# Designing a minibinder against arsenate reductase

A cysteine sits in a loop of bacterial arsenate reductase, with arginines gathered around it. That was the site for our 77-residue minibinder.

The target sequence: MPNQEITVYHNPRCSKSRNALALLQEKGIKPLVVEYLKEPLNSEQISDLCAKLKMSPEQLLRKGEPTYKEHYSGGNLNAKQAVNAMVDHPILIERPIIVCGDQAIIGRPPENVLTILDA

The starting binder: MTPEEALENIVFKMENMPDDPDEGMFYALDIFAAYFPLFSRRQRRRFIRLLRELRRKLKGDPIGLKAYREIERKALQ

In silico complex, binder last:
């Protein structure tokens, strides 16, 4: 089991987010749960997550949301614009995000959360 | 947003997020709450068809199925 606290950025309306959380709980882990739709992230937090994920902000964006189509006409955003979009519209943030120390992973499929436990 | 655009957004979400039928169902629930009284008979039939398509993609997800049943119950009133 990891020696560091695990944080899950969680959307309870997403089955993959729920399943990732359940897998951690099955392993006896009680992660810190952040419901980012209720407690929005700022640009520094989003940038930090991208760094830990080793993903660009553009890769974290959910372009299939009607919100993205409505506000950005389905176009491509640069990195700064992508961060700002996720600050303005948290629904655009890919989920779940599981963080342990300097590392993070996207729990899609949910079983990916188990890789962060290999330490 | 118009009632027709709301229906098109359900389709858009289904086409662009096929692996997340539960989110499609919750989006449909929000559209139902806001727009169902404004739908024409044709729009209501189309909404019901889309809802059933979303239901078929739910595979034992109790939270998504609960949302479906709530919509179904109210739509048949």
């Amino acid at each position: 089991m990891p020696n560091q606290e695990i944080t899950v950025y969680h959307n309870p309306r997403c089955s993959k987010s729920r399943n990732a959380l359940a897998l951690l709980q099955e392993k006896g882990i009680k992660p810190l749960v952040v419901e980012y739709l209720k407690e929005p992230l700022n640009s520094e937090q989003i940038s930090d997550l991208c760094a830990k994920l080793k993903m660009s902000p553009e890769q974290l964006l959910r372009k299939g949301e009607p919100t993205y189509k409505e506000h950005y006409s389905g176009g491509n955003l640069n990195a700064k614009q992508a961060v700002n979009a996720m600050v303005d519209h948290p629904i655009l943030i890919e989920r779940p995000i599981i963080v342990c120390g300097d590392q993070a992973i996207i729990g899609r499929p949910p079983e990916n959360v188990l890789t962060i436990l290999d330490a | 947003m118009t009632p027709e655009e709301a229906l098109e957004n359900i389709v858009f979400k289904m086409e662009n997020m096929p692996d997340d039928p539960d989110e499609g169902m919750f989006y449909a629930l929000d559209i139902f709450a806001a727009y169902f009284p404004l739908f024409s008979r044709r729009q209501r039939r189309r909404f019901i068809r889309l809802l059933r398509e979303l239901r078929r993609k739910l595979k034992g997800d109790p939270i998504g199925l609960k949302a479906y049943r709530e919509i179904e119950r109210k739509a048949l009133q």

Every structure and outcome here reflects a computed view of the interface, and none was measured in a lab.

The cysteine was the target's C14. A binder loop and helix 2 covered its surroundings, while helix 1 lay across the target's G64 to K69. Each mutant was compared with its parent, the best design up to that point.

## Helix 2 and the cysteine loop

We began with K to H at position 13 and E to D at position 23, and the predicted binding outlook was neutral. In helix 1, histidine stayed against the target's P66, losing a salt bridge to E65 but also escaping the like charge of R62. In helix 2, the shorter acid still paired with the target's R62 and R95, though it lost a hydrogen bond to N11. These changes may have balanced out, and the parent stayed.

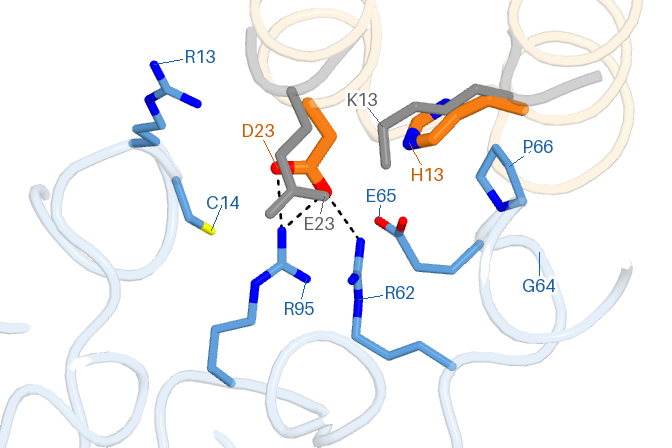
E to D at position 23 and K to H at position 13 near target R62, E65, P66 and R95, with old side chains gray, new ones orange and target residues blue. Dashes in these pictures mark polar contacts in a single prediction; a bond that most other predictions lack is treated as absent in the text.

F to D at position 26 rendered the modelled binder less sticky. This helix 2 ring had rested on the target's R13. An acid might seem a natural partner for arginine, but the mutant had no reliable pose, suggesting that R13 was better served here by a broad, flat surface.

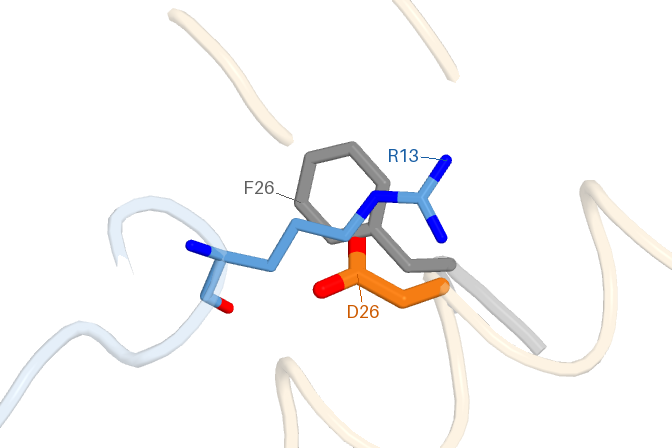
F to D at position 26, overlaid on the parent's pose beside target R13.

Changing D to W at position 22 was expected to make binding much weaker. The aspartate, early in helix 2, had nestled against the target's C14 and S15, hydrogen bonding to the serine's backbone and side chain. The mutant could not be placed with confidence, perhaps because an indole was too bulky for that polar niche.

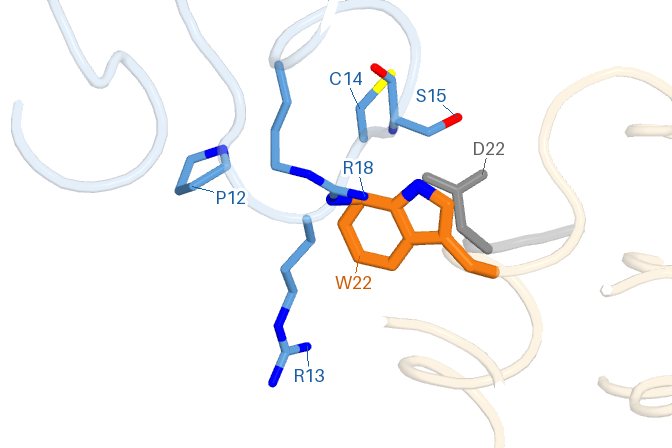
D to W at position 22, with target R13, C14, S15 and R18.

## The binder's acidic loop and its neighbours

With N to M at position 9 and D to T at position 20, predicted affinity fell sharply. The binder's N9, in helix 1, had touched the target's P66 and hydrogen bonded to K69. Its loop residue D20 had formed salt bridges with the target's K16, R95 and R108. No dependable pose emerged. Lost charge was a plausible cause, though either mutation could have contributed.

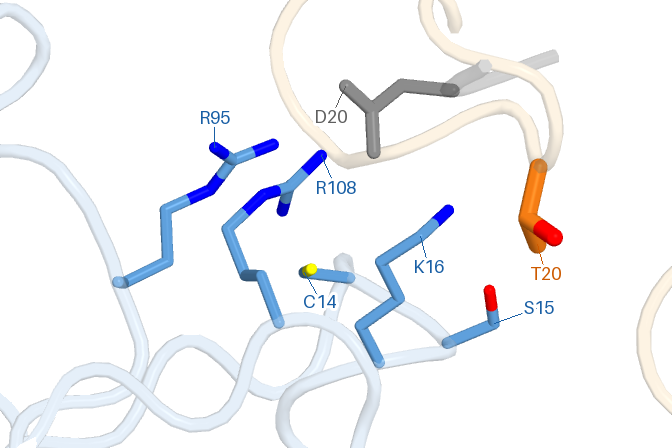
D to T at position 20, overlaid on the parent's pose near target K16, R95 and R108.

Next we modelled K to I at position 13 with D to S at position 20, which appeared to impair binding. Isoleucine kept the contact with the target's P66 but could not pair with E65. Serine only grazed the target's R95 and R108, and a neutral hydroxyl was probably a poor substitute for a carboxylate among such basic residues.

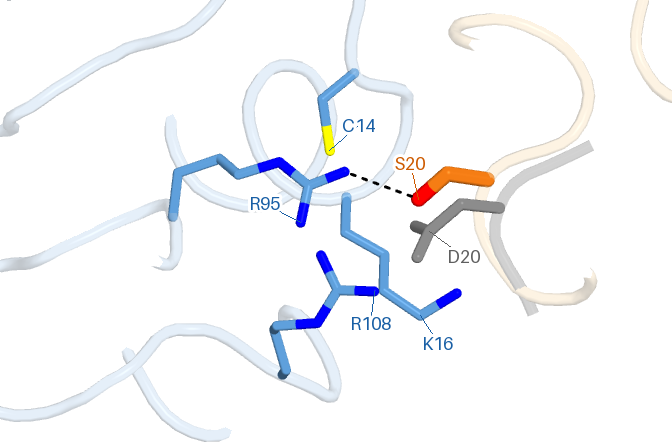
D to S at position 20, with target C14, K16, R95 and R108.

The mutant with D to E at position 19 and D to Q at position 20 lost predicted affinity. Position 19 gave up its backbone hydrogen bond to the target's K16, and glutamine traded the old salt bridges for contacts with the target's S15 and N19. The whole binder shifted, its N9 leaving the target's P66 and K69, so the effects reached beyond the loop.

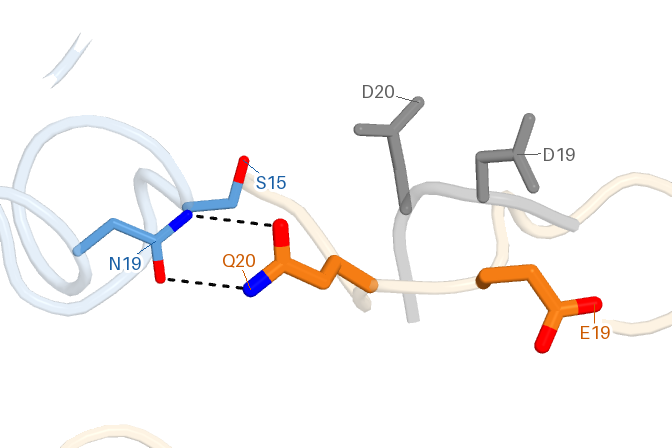
D to Q at position 20 and D to E at position 19 near target S15 and N19, with the parent overlaid on the new pose.

For F to S at position 12 with D to E at position 20, the computed outlook was strongly negative. The phenylalanine in helix 1 had spread across the target's G64, E65, P66 and K69, a surface serine could hardly cover. Glutamate preserved the loop's charge but lengthened the side chain. No convincing pose was found, and this pair alone could not apportion the blame.

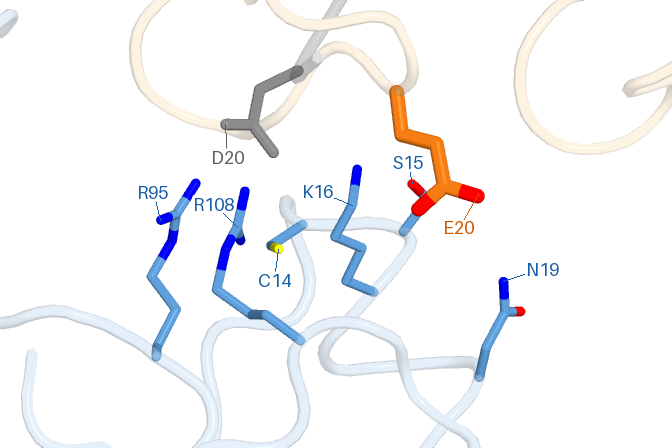
D to E at position 20, overlaid on the parent's pose near target K16, N19, R95 and R108.

F to K at position 26 with D to Q at position 30 left the binder far less sticky in the prediction. Both helix 2 residues had held the target's R13, the ring by packing and the acid by a salt bridge. The mutant had no settled placement. Removing an acid while adding a positive charge presumably made this face unwelcoming to arginine.

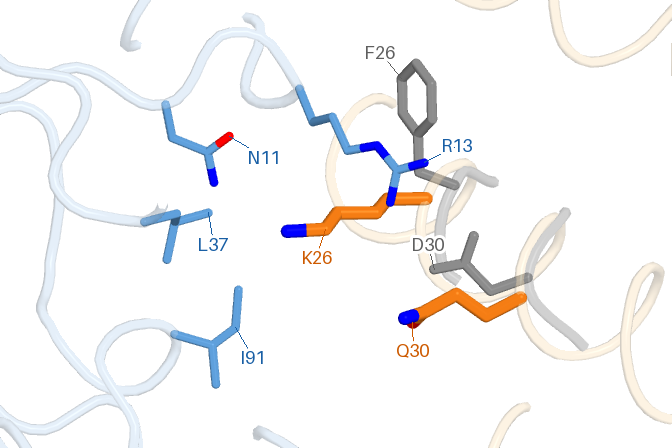
D to Q at position 30 and F to K at position 26, overlaid on the parent's pose near target N11, R13, L37 and I91.

D to E at position 20, now on its own, was predicted to make binding much weaker. Aspartate had paired with the target's K16, R95 and R108, yet one extra methylene left no trustworthy pose. So charge alone was insufficient, and the carboxylate apparently had to sit at a particular distance from the backbone.

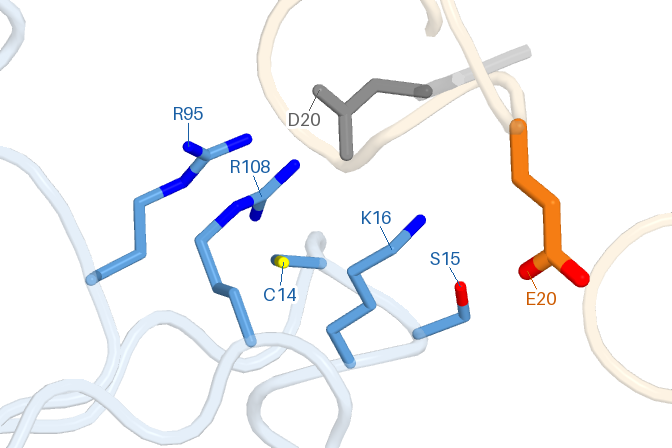
D to E at position 20, overlaid on the parent's pose beside target C14, S15, K16, R95 and R108.

## Helices 2 and 4

When E to K at position 23 and I to Q at position 63 went in, computed affinity dropped steeply. The glutamate had paired with the target's R62 and R95, and the isoleucine in helix 4 had leaned on the target's R18. The mutant's placement was uncertain. Lysine would probably be repelled by those arginines, although its effect was not isolated.

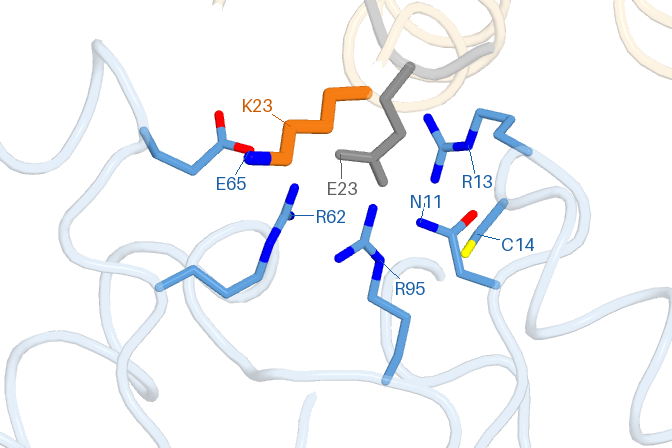
E to K at position 23, with target N11, R62, E65 and R95.

D to N at position 22 appeared, in the model, to impair binding. Asparagine is about the size of aspartate, but it lost the hydrogen bonds to the target's S15 and merely brushed R13, S15 and R18. The binder's D19 gained a salt bridge to the target's K16, while the binder's D20 lost its links to that lysine and to target R108. The swap seemed to unsettle the adjoining loop.

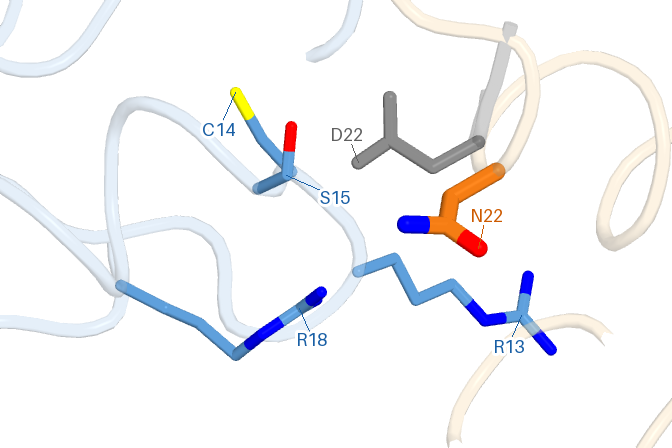
D to N at position 22, with target R13, C14, S15 and R18.

The mutant carrying K to A at position 13 and E to Y at position 72 roughly kept its predicted affinity. Alanine still touched the target's P66, shedding both the attraction to E65 and the repulsion from R62, which may have cancelled. Position 72, in helix 4, made no lasting target contact in either form. The starting design remained the parent.

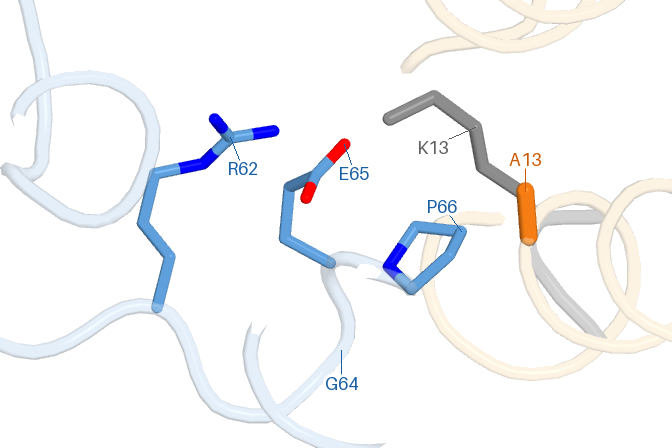
K to A at position 13, with target R62, G64, E65 and P66.

## Around the target's G64 and S15

For M to Q at position 17, the predicted outlook was strongly positive. Methionine, in the binder's loop, had simply lain against the target's R62, G64 and E65. Glutamine stayed against G64 and hydrogen bonded to its backbone, as well as to R62 and E65. An amide can both donate and accept hydrogen bonds, which likely suited this polar patch. This mutant became the parent.

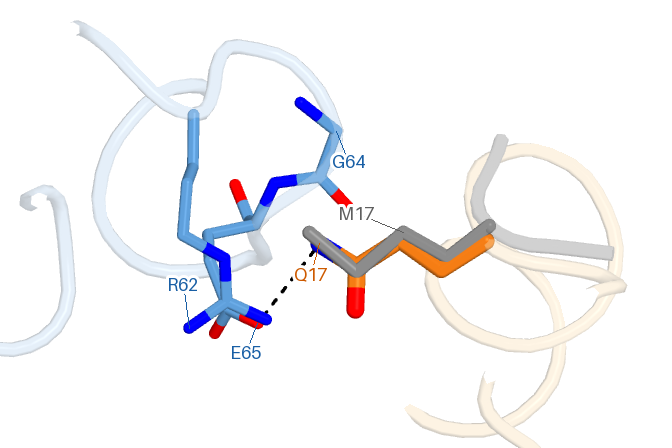
M to Q at position 17, with target R62, G64 and E65.

D to Q at position 22 with E to Q at position 23 made the modelled binder far less sticky. In the new parent, the aspartate formed a salt bridge with the target's R18, and the glutamate still paired with R62 and R95. Neutral amides could form none of those bridges, which may explain why no clear pose emerged.

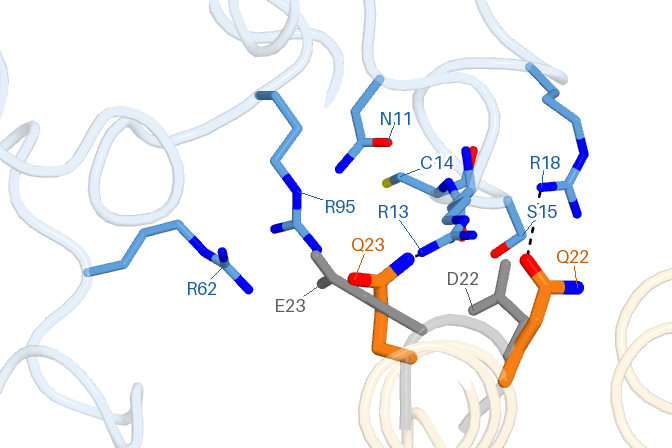
E to Q at position 23 and D to Q at position 22, with target S15, R18, R62 and R95.

Adding K to H at position 13 alone was expected to weaken binding. As before, histidine kept the target's P66 and lost the charge interactions with E65 and R62. It had been tolerated earlier, but in a different parent and alongside another mutation. The contacts did not explain the difference.

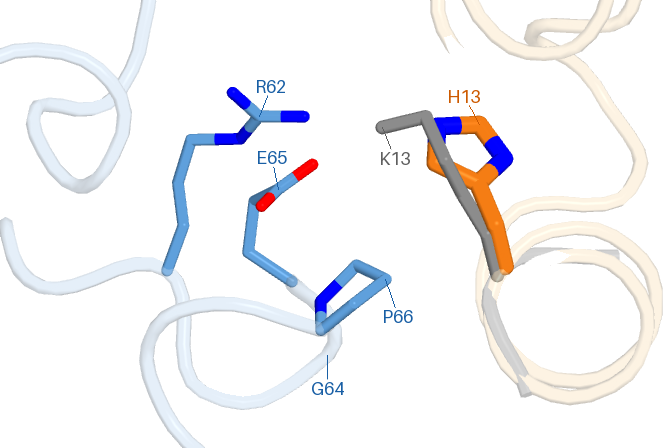
K to H at position 13, with target R62, G64, E65 and P66.

With only D to Q at position 22, predicted affinity fell a long way. Glutamine reached the target's S15 side chain, but lost the hydrogen bond to its backbone, the packing against C14 and the salt bridge to R18. It was probably too long to tuck in as aspartate had.

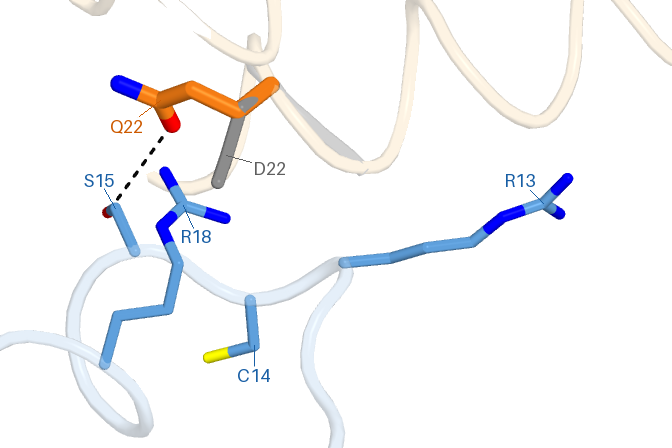
D to Q at position 22, with target R13, C14, S15 and R18.

We then modelled K to Y at position 13 with D to S at position 22, which appeared to enhance binding. Tyrosine rested on the target's P66. Serine sat against the target's S15 and hydrogen bonded to R18 and the backbone of R13. The binder's E23 gained packing and a backbone-to-backbone hydrogen bond with that same R13, and its N9 reached the target's E70, although its Q17 let go of target E65.

A small hydroxyl side chain may have let helix 2 settle closer, making up for the missing charge. Neither mutation was tested alone, so the credit belonged to the pair, and both passed into the new parent.

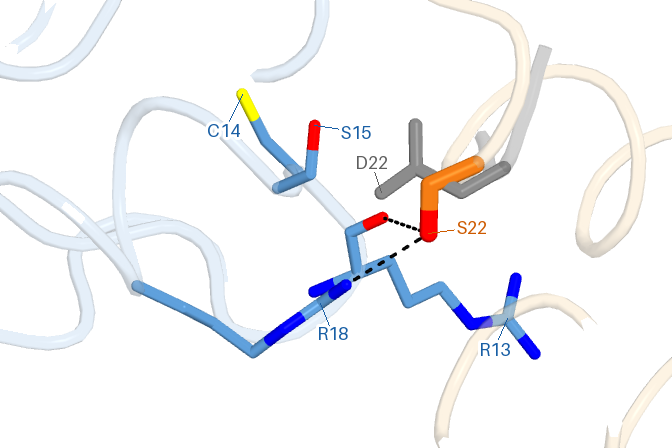
D to S at position 22, with target R13, C14, S15 and R18.

## The binder's phenylalanines

The mutant with F to Q at position 26 lost a great deal of predicted affinity. Without the ring against the target's R13, there was again no reliable pose. An acid, an amide and, in a double mutant, a base had now all fared poorly here, pointing to a preference for aromatic or hydrophobic packing.

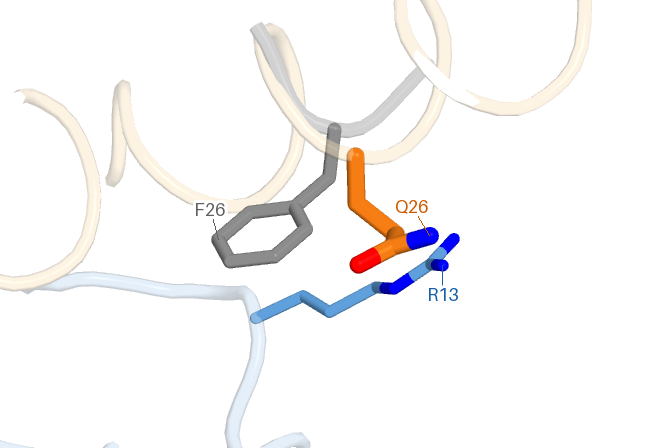
F to Q at position 26, overlaid on the parent's pose beside target R13.

For F to R at position 12 with D to N at position 20, the computed outlook was strongly negative. Arginine gave up the ring's packing on the target's G64, E65, P66 and K69, and put a positive charge near that lysine. Asparagine lost the salt bridges to the target's R95 and R108. Both mutations plausibly hurt, and new contacts between the binder's Y13 and the target's E65 did not compensate.

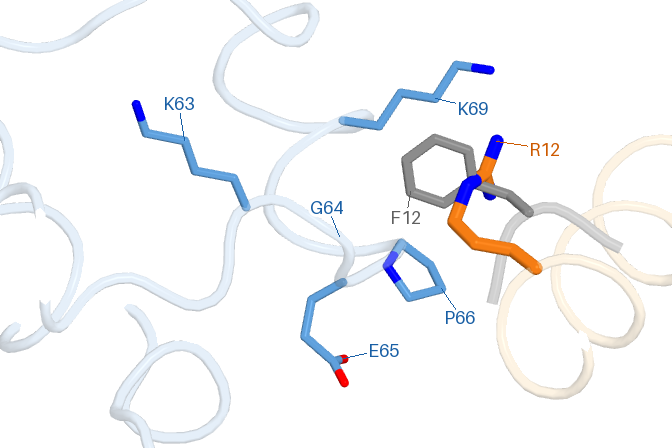
F to R at position 12, with target G64, E65, P66 and K69.

## The whole interface

The best design carried K to Y at position 13, M to Q at position 17 and D to S at position 22. It had a confidently modelled interface and was predicted to bind far better than the start.

Its sequence: MTPEEALENIVFYMENQPDDPSEGMFYALDIFAAYFPLFSRRQRRRFIRLLRELRRKLKGDPIGLKAYREIERKALQ

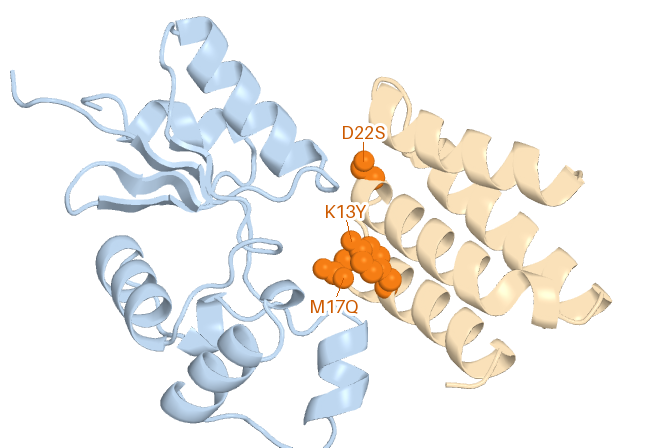
The final complex, with the target pale blue, the binder pale orange and side chains that differ from the start as orange spheres.

So what did this target want? The predictions favored acids facing its arginines: specifically aspartate at binder position 20, for target R95 and R108, and an acid at position 23, for target R62 and R95. They favored glutamine at position 17, hydrogen bonding to the target's loop around G64, the one gain traced to a single mutation. Position 22 suited a short polar residue, either aspartate or, together with tyrosine at 13, serine.

Around that polar centre, they favored phenylalanine at binder position 26 against the target's R13. Aspartate at 30 and phenylalanine at 12 also looked worth keeping, though each was changed only in a double mutant. The things to avoid were lengthening or neutralizing the acid at position 20, putting an amide or a bulky ring at 22, replacing the phenylalanines with polar residues and, more tentatively, placing positive charges at 12, 23 or 26.